# Mutations at the interface between an antibody Fv and a four-helix bundle copper-binding protein

The target is a four-helix bundle copper-binding protein from Bacteroidota, and the sequence used may be one domain of a larger protein. The binding site lies on its helical surface, where small and hydrophobic side chains sit alongside histidines, arginines and glutamates.

Target sequence: MKNEATEKAILACLSCMRACNWCASECIRMANADHVGCVEKCLDCAAICTMCAEFLSRDSSFGKPVMVLCAEICTACAEECEKHAHHHEHCRICAEACRACAEACRA

The binder is an antibody Fv, and each chain is numbered sequentially rather than by an antibody scheme.

Starting design: VH: QVQLQESGAELVRPGASVKLSCKASGYTFTSYITNWVKQRPGQGLEWIGNINFSDGEANYNQKFKDKATLTVDKSSNTAYIQLSSPTSEDSAVYYCTRKYGNREYWGQGTTLTVSA VL: DIQLTQSPALMSASPGEKVTMTCSASSSLYFMYWYQQKPRSSPKPWIYLTVLLNSGVPARFSGSGSGTSYSLTISSMEAEDAATYYCQQRDQLPRTFGGGTKLELK

Computed backbone of the complex, before any changes:
Amino acid sequence: MKNEATEKAILACLSCMRACNWCASECIRMANADHVGCVEKCLDCAAICTMCAEFLSRDSSFGKPVMVLCAEICTACAEECEKHAHHHEHCRICAEACRACAEACRA
Amino acid sequence: QVQLQESGAELVRPGASVKLSCKASGYTFTSYITNWVKQRPGQGLEWIGNINFSDGEANYNQKFKDKATLTVDKSSNTAYIQLSSPTSEDSAVYYCTRKYGNREYWGQGTTLTVSA
Amino acid sequence: DIQLTQSPALMSASPGEKVTMTCSASSSLYFMYWYQQKPRSSPKPWIYLTVLLNSGVPARFSGSGSGTSYSLTISSMEAEDAATYYCQQRDQLPRTFGGGTKLELK
Repeated sequence: MKNEATEKAILACLSCMRACNWCASECIRMANADHVGCVEKCLDCAAICTMCAEFLSRDSSFGKPVMVLCAEICTACAEECEKHAHHHEHCRICAEACRACAEACRA
Repeated sequence: QVQLQESGAELVRPGASVKLSCKASGYTFTSYITNWVKQRPGQGLEWIGNINFSDGEANYNQKFKDKATLTVDKSSNTAYIQLSSPTSEDSAVYYCTRKYGNREYWGQGTTLTVSA
Repeated sequence: DIQLTQSPALMSASPGEKVTMTCSASSSLYFMYWYQQKPRSSPKPWIYLTVLLNSGVPARFSGSGSGTSYSLTISSMEAEDAATYYCQQRDQLPRTFGGGTKLELK
């Protein structure tokens, strides 16, 4: 029985984890040095979003500190992906998911 | 208050080129991409393409490649769609859409009617 | 192009009924988007990234699905929910929409 804010944060983290792994995979396949920063940020973001969803699902006492870190990492990832969003749909969608997750974690 | 204001309804003759506008106001945007969508009764919604204000680069649905030309004017924060050689099949409502932060905004739509 | 097929094209529901409509994709997708449109109004973003509700969307709405099969569900129909709902994919250009499901109050 999660409240709506916690449930929204869990859903946003899971969507962000999926989007960031997809974006990282696509950027790796492009083999373009300009996207190395995007790969690094997306992998970090996917990892923290996974952890955040797990902690929130269990009502862990560390849920709030993890949400703070998750919001910071998601914001950095969104900023990096936005540099490439005009040419690559996976970057645009990943940035959207990261922004949604950061917003949900800060609420 | 973010707003997308589209140009008013247009009635044109077949073959006469027409240019519709979409002006964004109310905030400095961090997203520079405007999408255009066509809606005909019975045809649903069709994505025409999008355009990036930063470099003027556009992506087109192949279906509209020879019909639509997307341009932008950065100074007025306005996107344009020009329809060449309009026919009755181009009679529709044309929407522009744009993101600001996590939110997607739609203009009110411009009705284009191509008469005989 | 990725084709989206919505079903049913038309449905009715009484207040309080659970409503489920579907959107099928011709290729596997990562995410689905949904719009609500009422007569004489522009489409409103409704559900994004398959499961997330846009601002102002009532909690009775939910989205689900993966791969080629996606759904929009209303847990308990209200009169204001009568509208046409469109699905959209953005995984690949050109972005494409489904044909719509018109939901009427019965």

All structures and binding effects described here are computed, and none is measured in an experiment. Each mutant is built on, and compared with, the working design, meaning the highest-ranked design up to that point.

## 1. Light Y30R + Y48I

Light Tyr30, in CDR-L1, rests against target Trp22 and makes a backbone hydrogen bond to target Arg18. Light Tyr48, a framework residue, lies against target Glu96 and Ala100. Predicted binding is weaker for the double mutant, so the starting design remains the working design.

Arg30 keeps the contacts of the tyrosine, whereas Ile48 has no persistent contact with the target. The shorter isoleucine probably cannot reach the helix, and a positive charge near Arg18 may add a penalty, but the two effects cannot be separated.

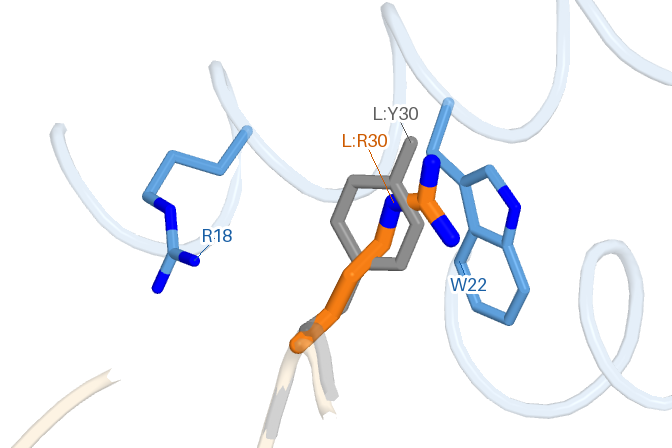
Light Y30R with target Arg18 and Trp22, showing the old side chain in gray, the new one in orange and target residues in blue. In every panel, a dashed line is a polar contact in that particular model; some don't hold up in repeat predictions, and the text doesn't count them.

## 2. Light L49N + R95N

Light Leu49, in CDR-L2, packs against target Glu96 and Ala97. Light Arg95, in CDR-L3, forms a salt bridge with target Glu89 while lying near the like charge of target Arg92. The calculation strongly disfavors this mutant, and it is discarded.

The complex cannot be modelled with confidence, so new contacts cannot be assigned. Loss of hydrophobic packing at position 49, loss of the salt bridge, or both could be responsible.

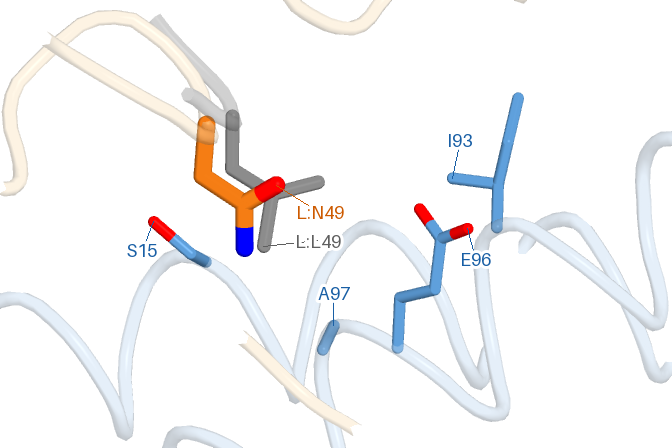
Light L49N with target Ser15, Ile93, Glu96 and Ala97.

## 3. Heavy I33D

Heavy Ile33, in CDR-H1, sits against target His86. With aspartate in its place, computed binding goes up, and the mutant becomes the working design.

Asp33 still packs against His86, but also hydrogen bonds to it and forms a salt bridge with target Arg92. Elsewhere, heavy Asn59 gains a hydrogen bond to His86, and light Phe31 loses contact with target Trp22. The likely explanation is that a carboxylate complements histidine and arginine in ways that a hydrocarbon side chain cannot.

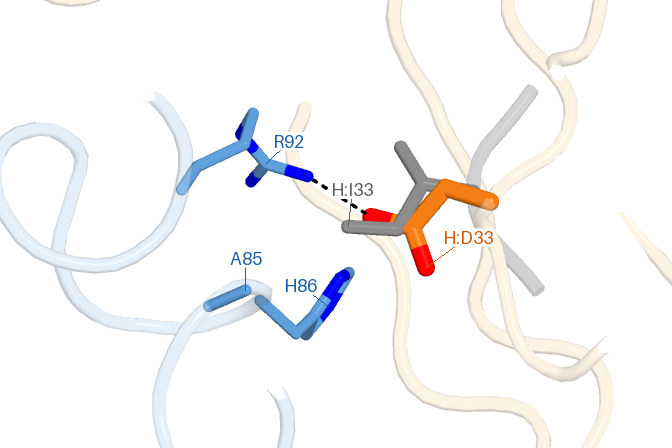
Heavy I33D with target Ala85, His86 and Arg92.

## 4. Heavy Y32L + light L52K

Heavy Tyr32, in CDR-H1, only grazes target Glu82, while light Leu52, in CDR-L2, packs against target Leu11 and Ala12. The mutant ranks far lower, and neither mutation is kept.

No reliable bound arrangement emerges. Placing a charged lysine on a hydrophobic patch is the more obvious suspect, although a contribution from Y32L cannot be excluded.

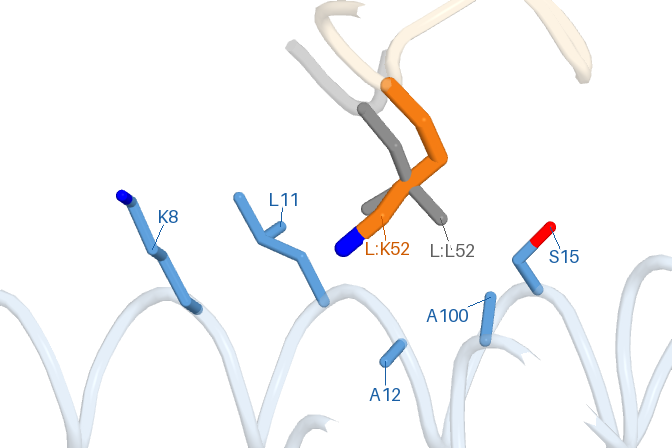
Light L52K with target Lys8, Leu11, Ala12, Ser15 and Ala100.

## 5. Light V51L + L52W

Light Val51 and Leu52 are neighbors in CDR-L2. Both contact target Leu11, and Leu52 also covers target Ala12. Predicted binding is much weaker when both are enlarged, and the working design is unchanged.

The position of the Fv on the target becomes uncertain. Both replacements are hydrophobic, which suggests that the difficulty is the space available against the helix.

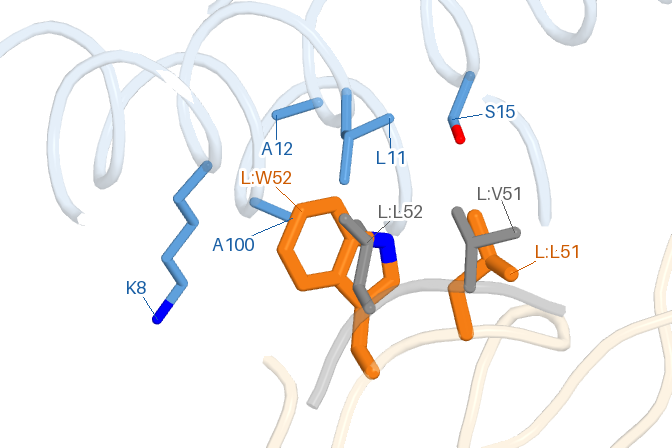
Light V51L + L52W with target Lys8, Leu11, Ala12, Ser15 and Ala100.

## 6. Light L52W

Here light Leu52, which rests on target Leu11 and Ala12, is replaced while Val51 stays in place. The mutation is predicted to be strongly deleterious and is not adopted.

Again there is no dependable model of the complex. L52W is therefore sufficient for a large predicted loss, probably because the indole ring does not fit where leucine does. The effect of V51L alone remains unknown.

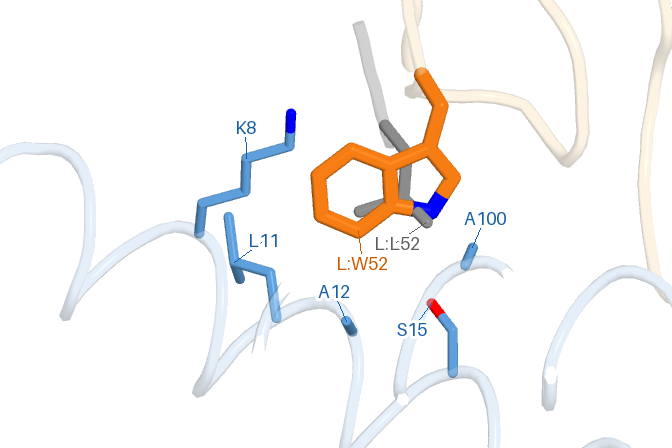
Light L52W with target Lys8, Leu11, Ala12, Ser15 and Ala100.

## 7. Light Y30S

This mutation removes the ring of light Tyr30, the residue that contacts target Trp22 and hydrogen bonds through the backbone to target Arg18. Computed binding goes down, so tyrosine is retained.

Ser30 preserves both interactions, while heavy Asn102 gains contact with target Ala100 and light Phe31 with Arg18. The contacts alone do not explain the decline. One possibility, also compatible with the Y30R double mutant, is that an aromatic ring packs against tryptophan better than either replacement.

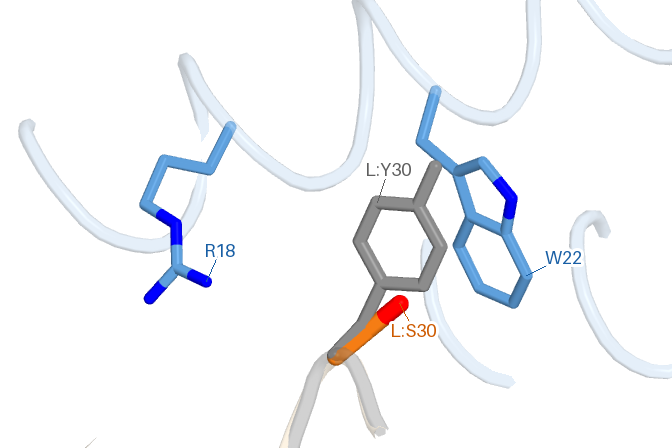
Light Y30S with target Arg18 and Trp22.

## 8. Light L49P

Light Leu49, which lies against target Glu96 and Ala97, is changed to proline. This mutant ranks far below the working design and is set aside.

Its binding mode cannot be established with confidence. Proline restricts the backbone and may distort CDR-L2. It also shares with the earlier asparagine the loss of leucine's hydrophobic bulk, which could underlie both results.

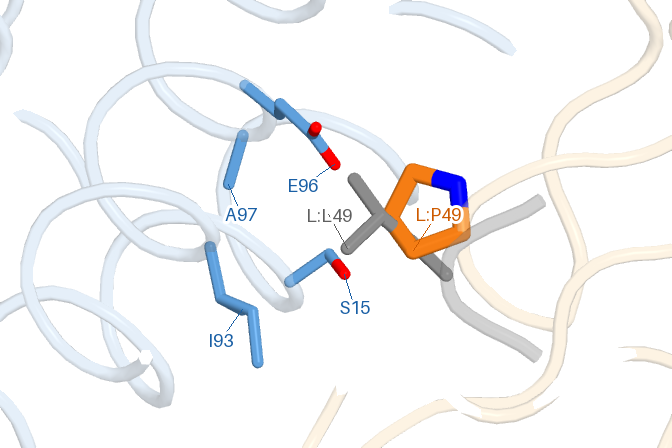
Light L49P with target Ser15, Ile93, Glu96 and Ala97.

## 9. Light L52V

Valine shortens the side chain of light Leu52, which reaches target Leu11 and Ala12. The mutation is strongly disfavored by the calculation, and leucine stays.

Val52 makes no lasting contact with the target, and the hydrogen bond from heavy Asn59 to target His86 also disappears. Taken with the tryptophan and lysine mutants, this suggests that the patch needs a hydrophobic side chain of closely matched size and shape.

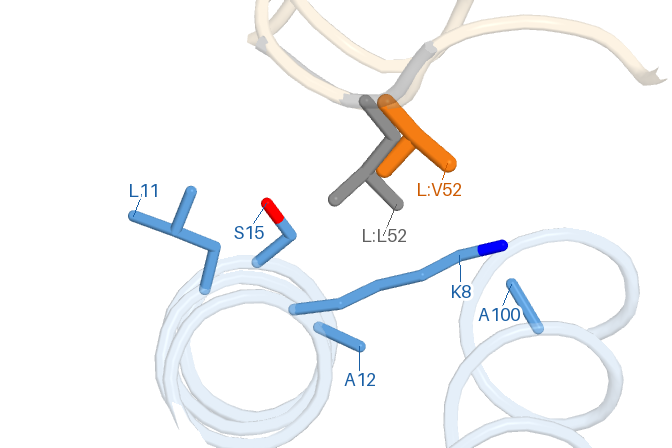
Light L52V with target Lys8, Leu11, Ala12, Ser15 and Ala100.

## 10. Heavy A58R

Heavy Ala58, in CDR-H2, makes only marginal contact with target His86. Arginine here is predicted to be neutral and is not carried forward.

Arg58 finds no stable partner on the target. The long side chain probably extends into solvent, where it has little influence on the interface.

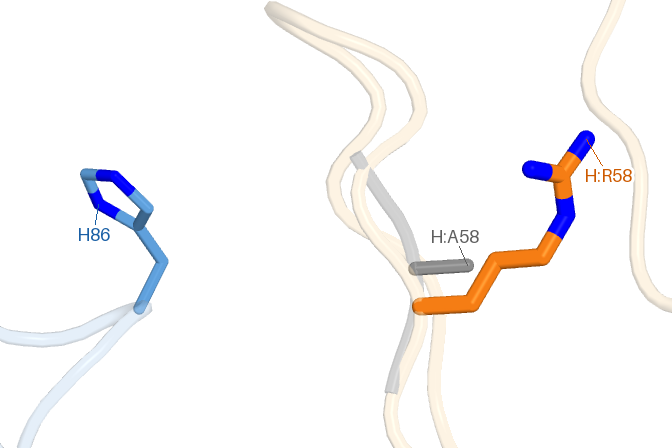
Heavy A58R with target His86.

## 11. Heavy Y32H + N102H

Heavy Tyr32 lightly brushes target Glu82. In the working design, heavy Asn102 of CDR-H3 packs against target Arg99 and hydrogen bonds to target Glu103. Predicted binding is stronger with the two histidines, and both join I33D in the working design.

His32 has no consistent target contact. His102 keeps the hydrogen bond and packs against target Glu96, Arg99, Ala100 and Glu103. An imidazole ring that covers more of the helix while still bonding to glutamate is a plausible source of the gain, but neither mutation is tested alone.

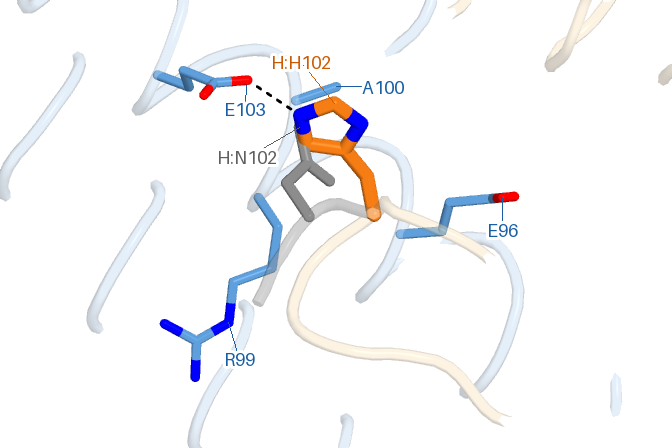
Heavy N102H with target Glu96, Arg99, Ala100 and Glu103.

## 12. Light R95Y

In the current model, light Arg95 lies close to target Arg92, a like charge, and its earlier salt bridge to target Glu89 is not evident. Computed binding is essentially unchanged with tyrosine, so the working design keeps arginine.

Tyr95 hydrogen bonds to Glu89 and Arg92 and packs against Glu89. These interactions and the relief of repulsion bring no net benefit, perhaps because the attraction between arginine and the nearby glutamate is also lost.

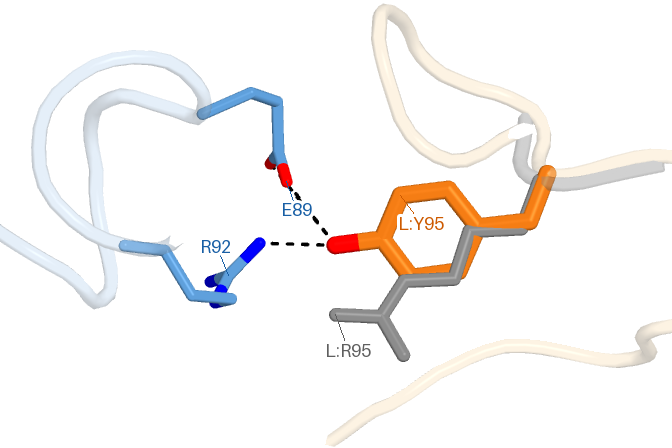
Light R95Y with target Glu89 and Arg92.

## 13. Heavy G101A

Heavy Gly101, in CDR-H3, is at the edge of contact with target Arg99. The alanine mutant ranks about level with the working design and does not replace it.

Ala101 packs against Arg99. Light Phe31 gains contact with target Arg18 and light Asp91 with target Trp22, while heavy Asp33 loses its packing against target His86. These small shifts may offset one another.

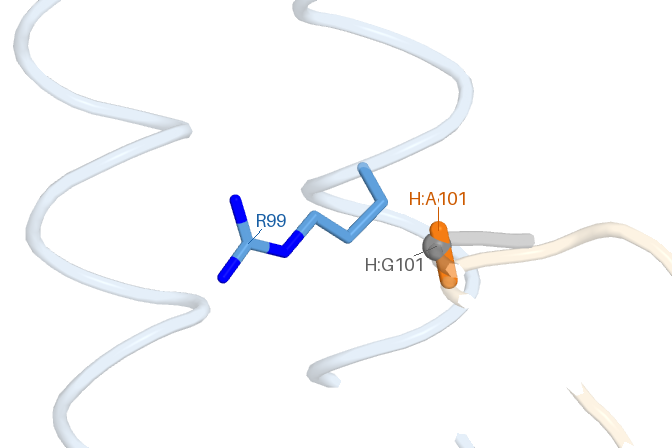
Heavy G101A with target Arg99.

## 14. Heavy E57D

Heavy Glu57, in CDR-H2, hydrogen bonds to target His87. Shortening it to aspartate is neither favored nor disfavored by the calculation, and glutamate is kept.

Asp57 turns to target His86, with packing and a backbone hydrogen bond. Light Phe31 and Asp91 also pick up contacts with target Arg18 and Trp22, respectively. The acid appears to exchange one histidine partner for another of similar value.

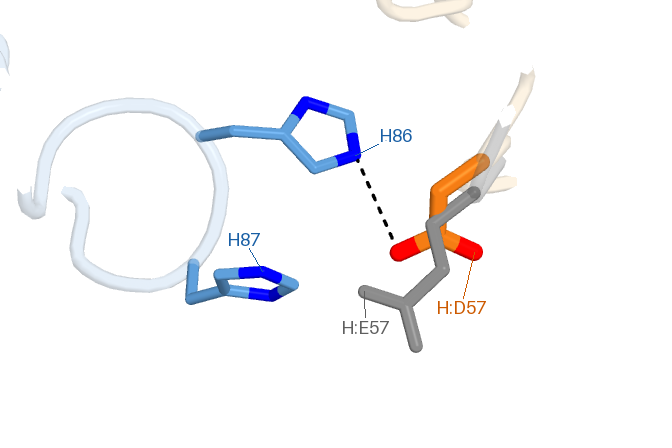
Heavy E57D with target His86 and His87.

## 15. Heavy S31D

Heavy Ser31, in CDR-H1, has no persistent contact with the target. The mutation is predicted to be beneficial and enters the working design alongside Y32H, I33D and N102H.

Asp31 forms a salt bridge with target Arg92, and light Asp91 gains packing against target Trp22. Arg92 is now engaged by both heavy Asp31 and Asp33. The gain probably comes from giving a previously unengaged position a charge that complements this arginine.

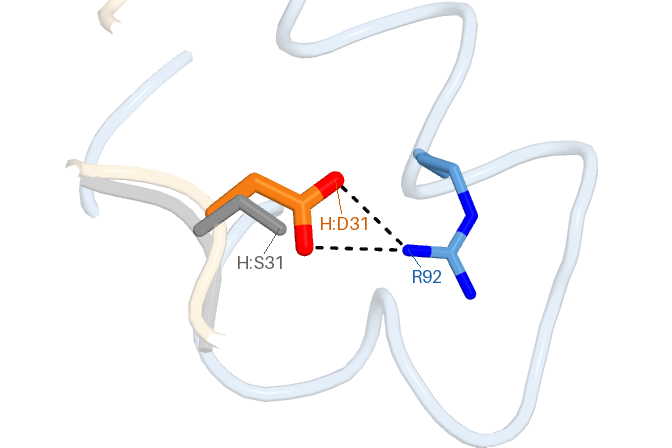
Heavy S31D with target Arg92.

## 16. Heavy S54D

Heavy Ser54, in CDR-H2, likewise makes no regular contact with the target. Predicted binding stays about the same with aspartate, and the mutation is not retained.

Asp54 also remains out of contact. The contrast with S31D suggests that added negative charge helps only where a positive partner is within reach.

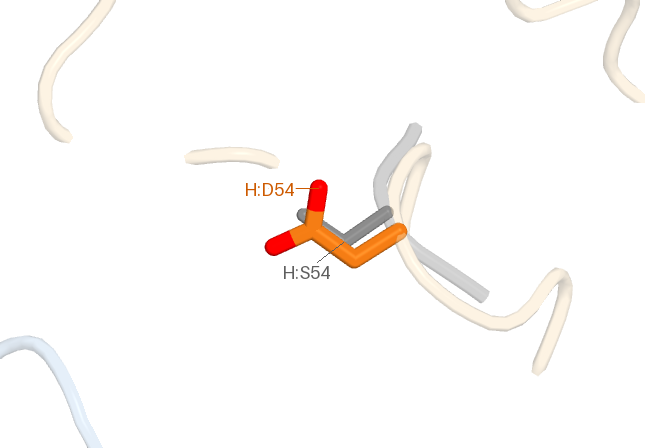
Heavy S54D, with no target residue near enough to be drawn.

## 17. Heavy E57D with Asp31 present

In the working design that includes S31D, heavy Glu57 packs against and hydrogen bonds to target His87, and makes a backbone hydrogen bond to target His86. The mutation is predicted to be neutral in this background, so Glu57 remains.

Asp57 keeps only the hydrogen bond to His87. The thinner set of contacts carries no evident cost, suggesting that either acid can serve beside these histidines.

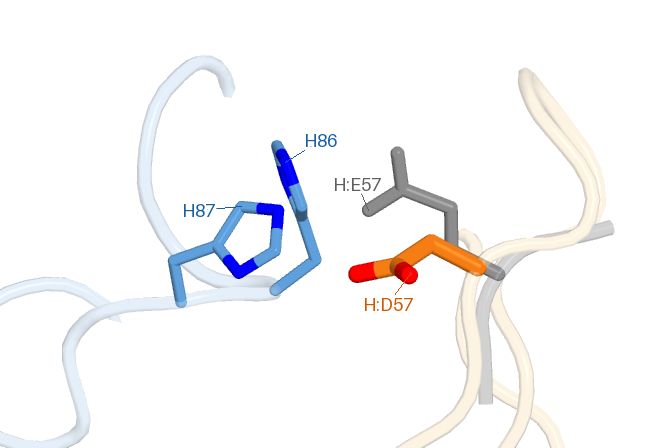
Heavy E57D with target His86 and His87.

## 18. Heavy E57D + light R95Y

Heavy Glu57 engages target His86 and His87, and light Arg95 now shows its salt bridge to target Glu89 while remaining close to target Arg92. The double mutant ranks about the same as the working design, which is left as it is.

Asp57 hydrogen bonds to both histidines and packs against His86. Tyr95 hydrogen bonds to Glu89 and Arg92 and packs against Glu89. As with the separate mutations, one set of polar interactions seems to replace another without net gain.

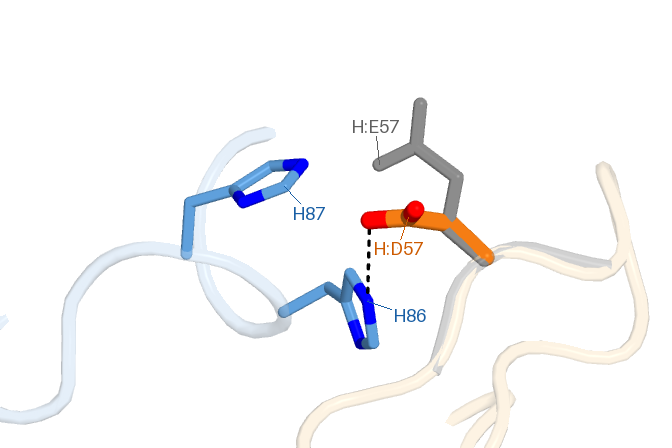
Heavy E57D with target His86 and His87.

## The resulting design

The best design overall carries heavy S31D + Y32H + I33D + N102H and an unchanged light chain. It ranks far higher than the starting design, and its interface is predicted with confidence.

Final design: VH: QVQLQESGAELVRPGASVKLSCKASGYTFTDHDTNWVKQRPGQGLEWIGNINFSDGEANYNQKFKDKATLTVDKSSNTAYIQLSSPTSEDSAVYYCTRKYGHREYWGQGTTLTVSA VL: DIQLTQSPALMSASPGEKVTMTCSASSSLYFMYWYQQKPRSSPKPWIYLTVLLNSGVPARFSGSGSGTSYSLTISSMEAEDAATYYCQQRDQLPRTFGGGTKLELK

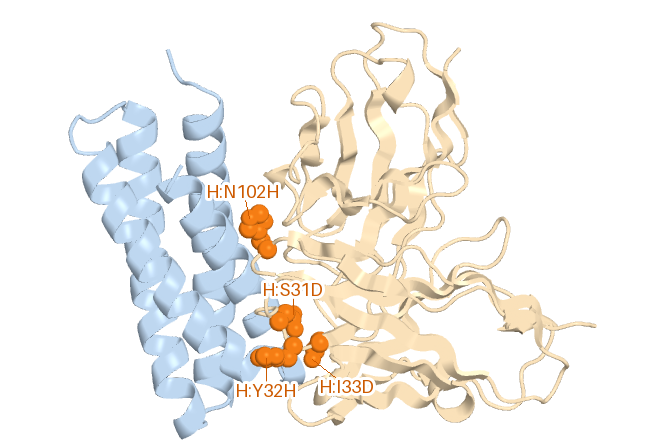
The whole final complex, with the target in pale blue, the binder in pale orange and side chains that differ from the start as orange spheres.

## What the predictions favor against this target

On the heavy chain, the predictions favor aspartates at positions 31 and 33, which pair with target Arg92. Heavy Asp33, Asn52, Asn59 and either acid at position 57 meet the region of target His86 and His87. Histidine at heavy 102, favored together with His32, covers the helix from target Glu96 to Glu103. Target Glu96 pairs with heavy Lys99 and light Arg90 and hydrogen bonds to light Tyr33, while target Glu103 pairs with heavy Arg103, although none of these binder residues is varied.

On the light chain, the predictions favor keeping leucine at position 52, against target Leu11 and Ala12, and at position 49, against target Ala97. Tyrosine is preferred at light 30, beside target Trp22, and light Phe31 and Tyr48 supply further aromatic packing. Light 95 accepts arginine or tyrosine opposite target Glu89.

The main changes to avoid are a larger, smaller or probably a charged side chain at light 52, proline and possibly polar residues at light 49, and loss of the ring at light 30. Charges with no partner in reach, as at heavy 54 and 58, bring no predicted benefit.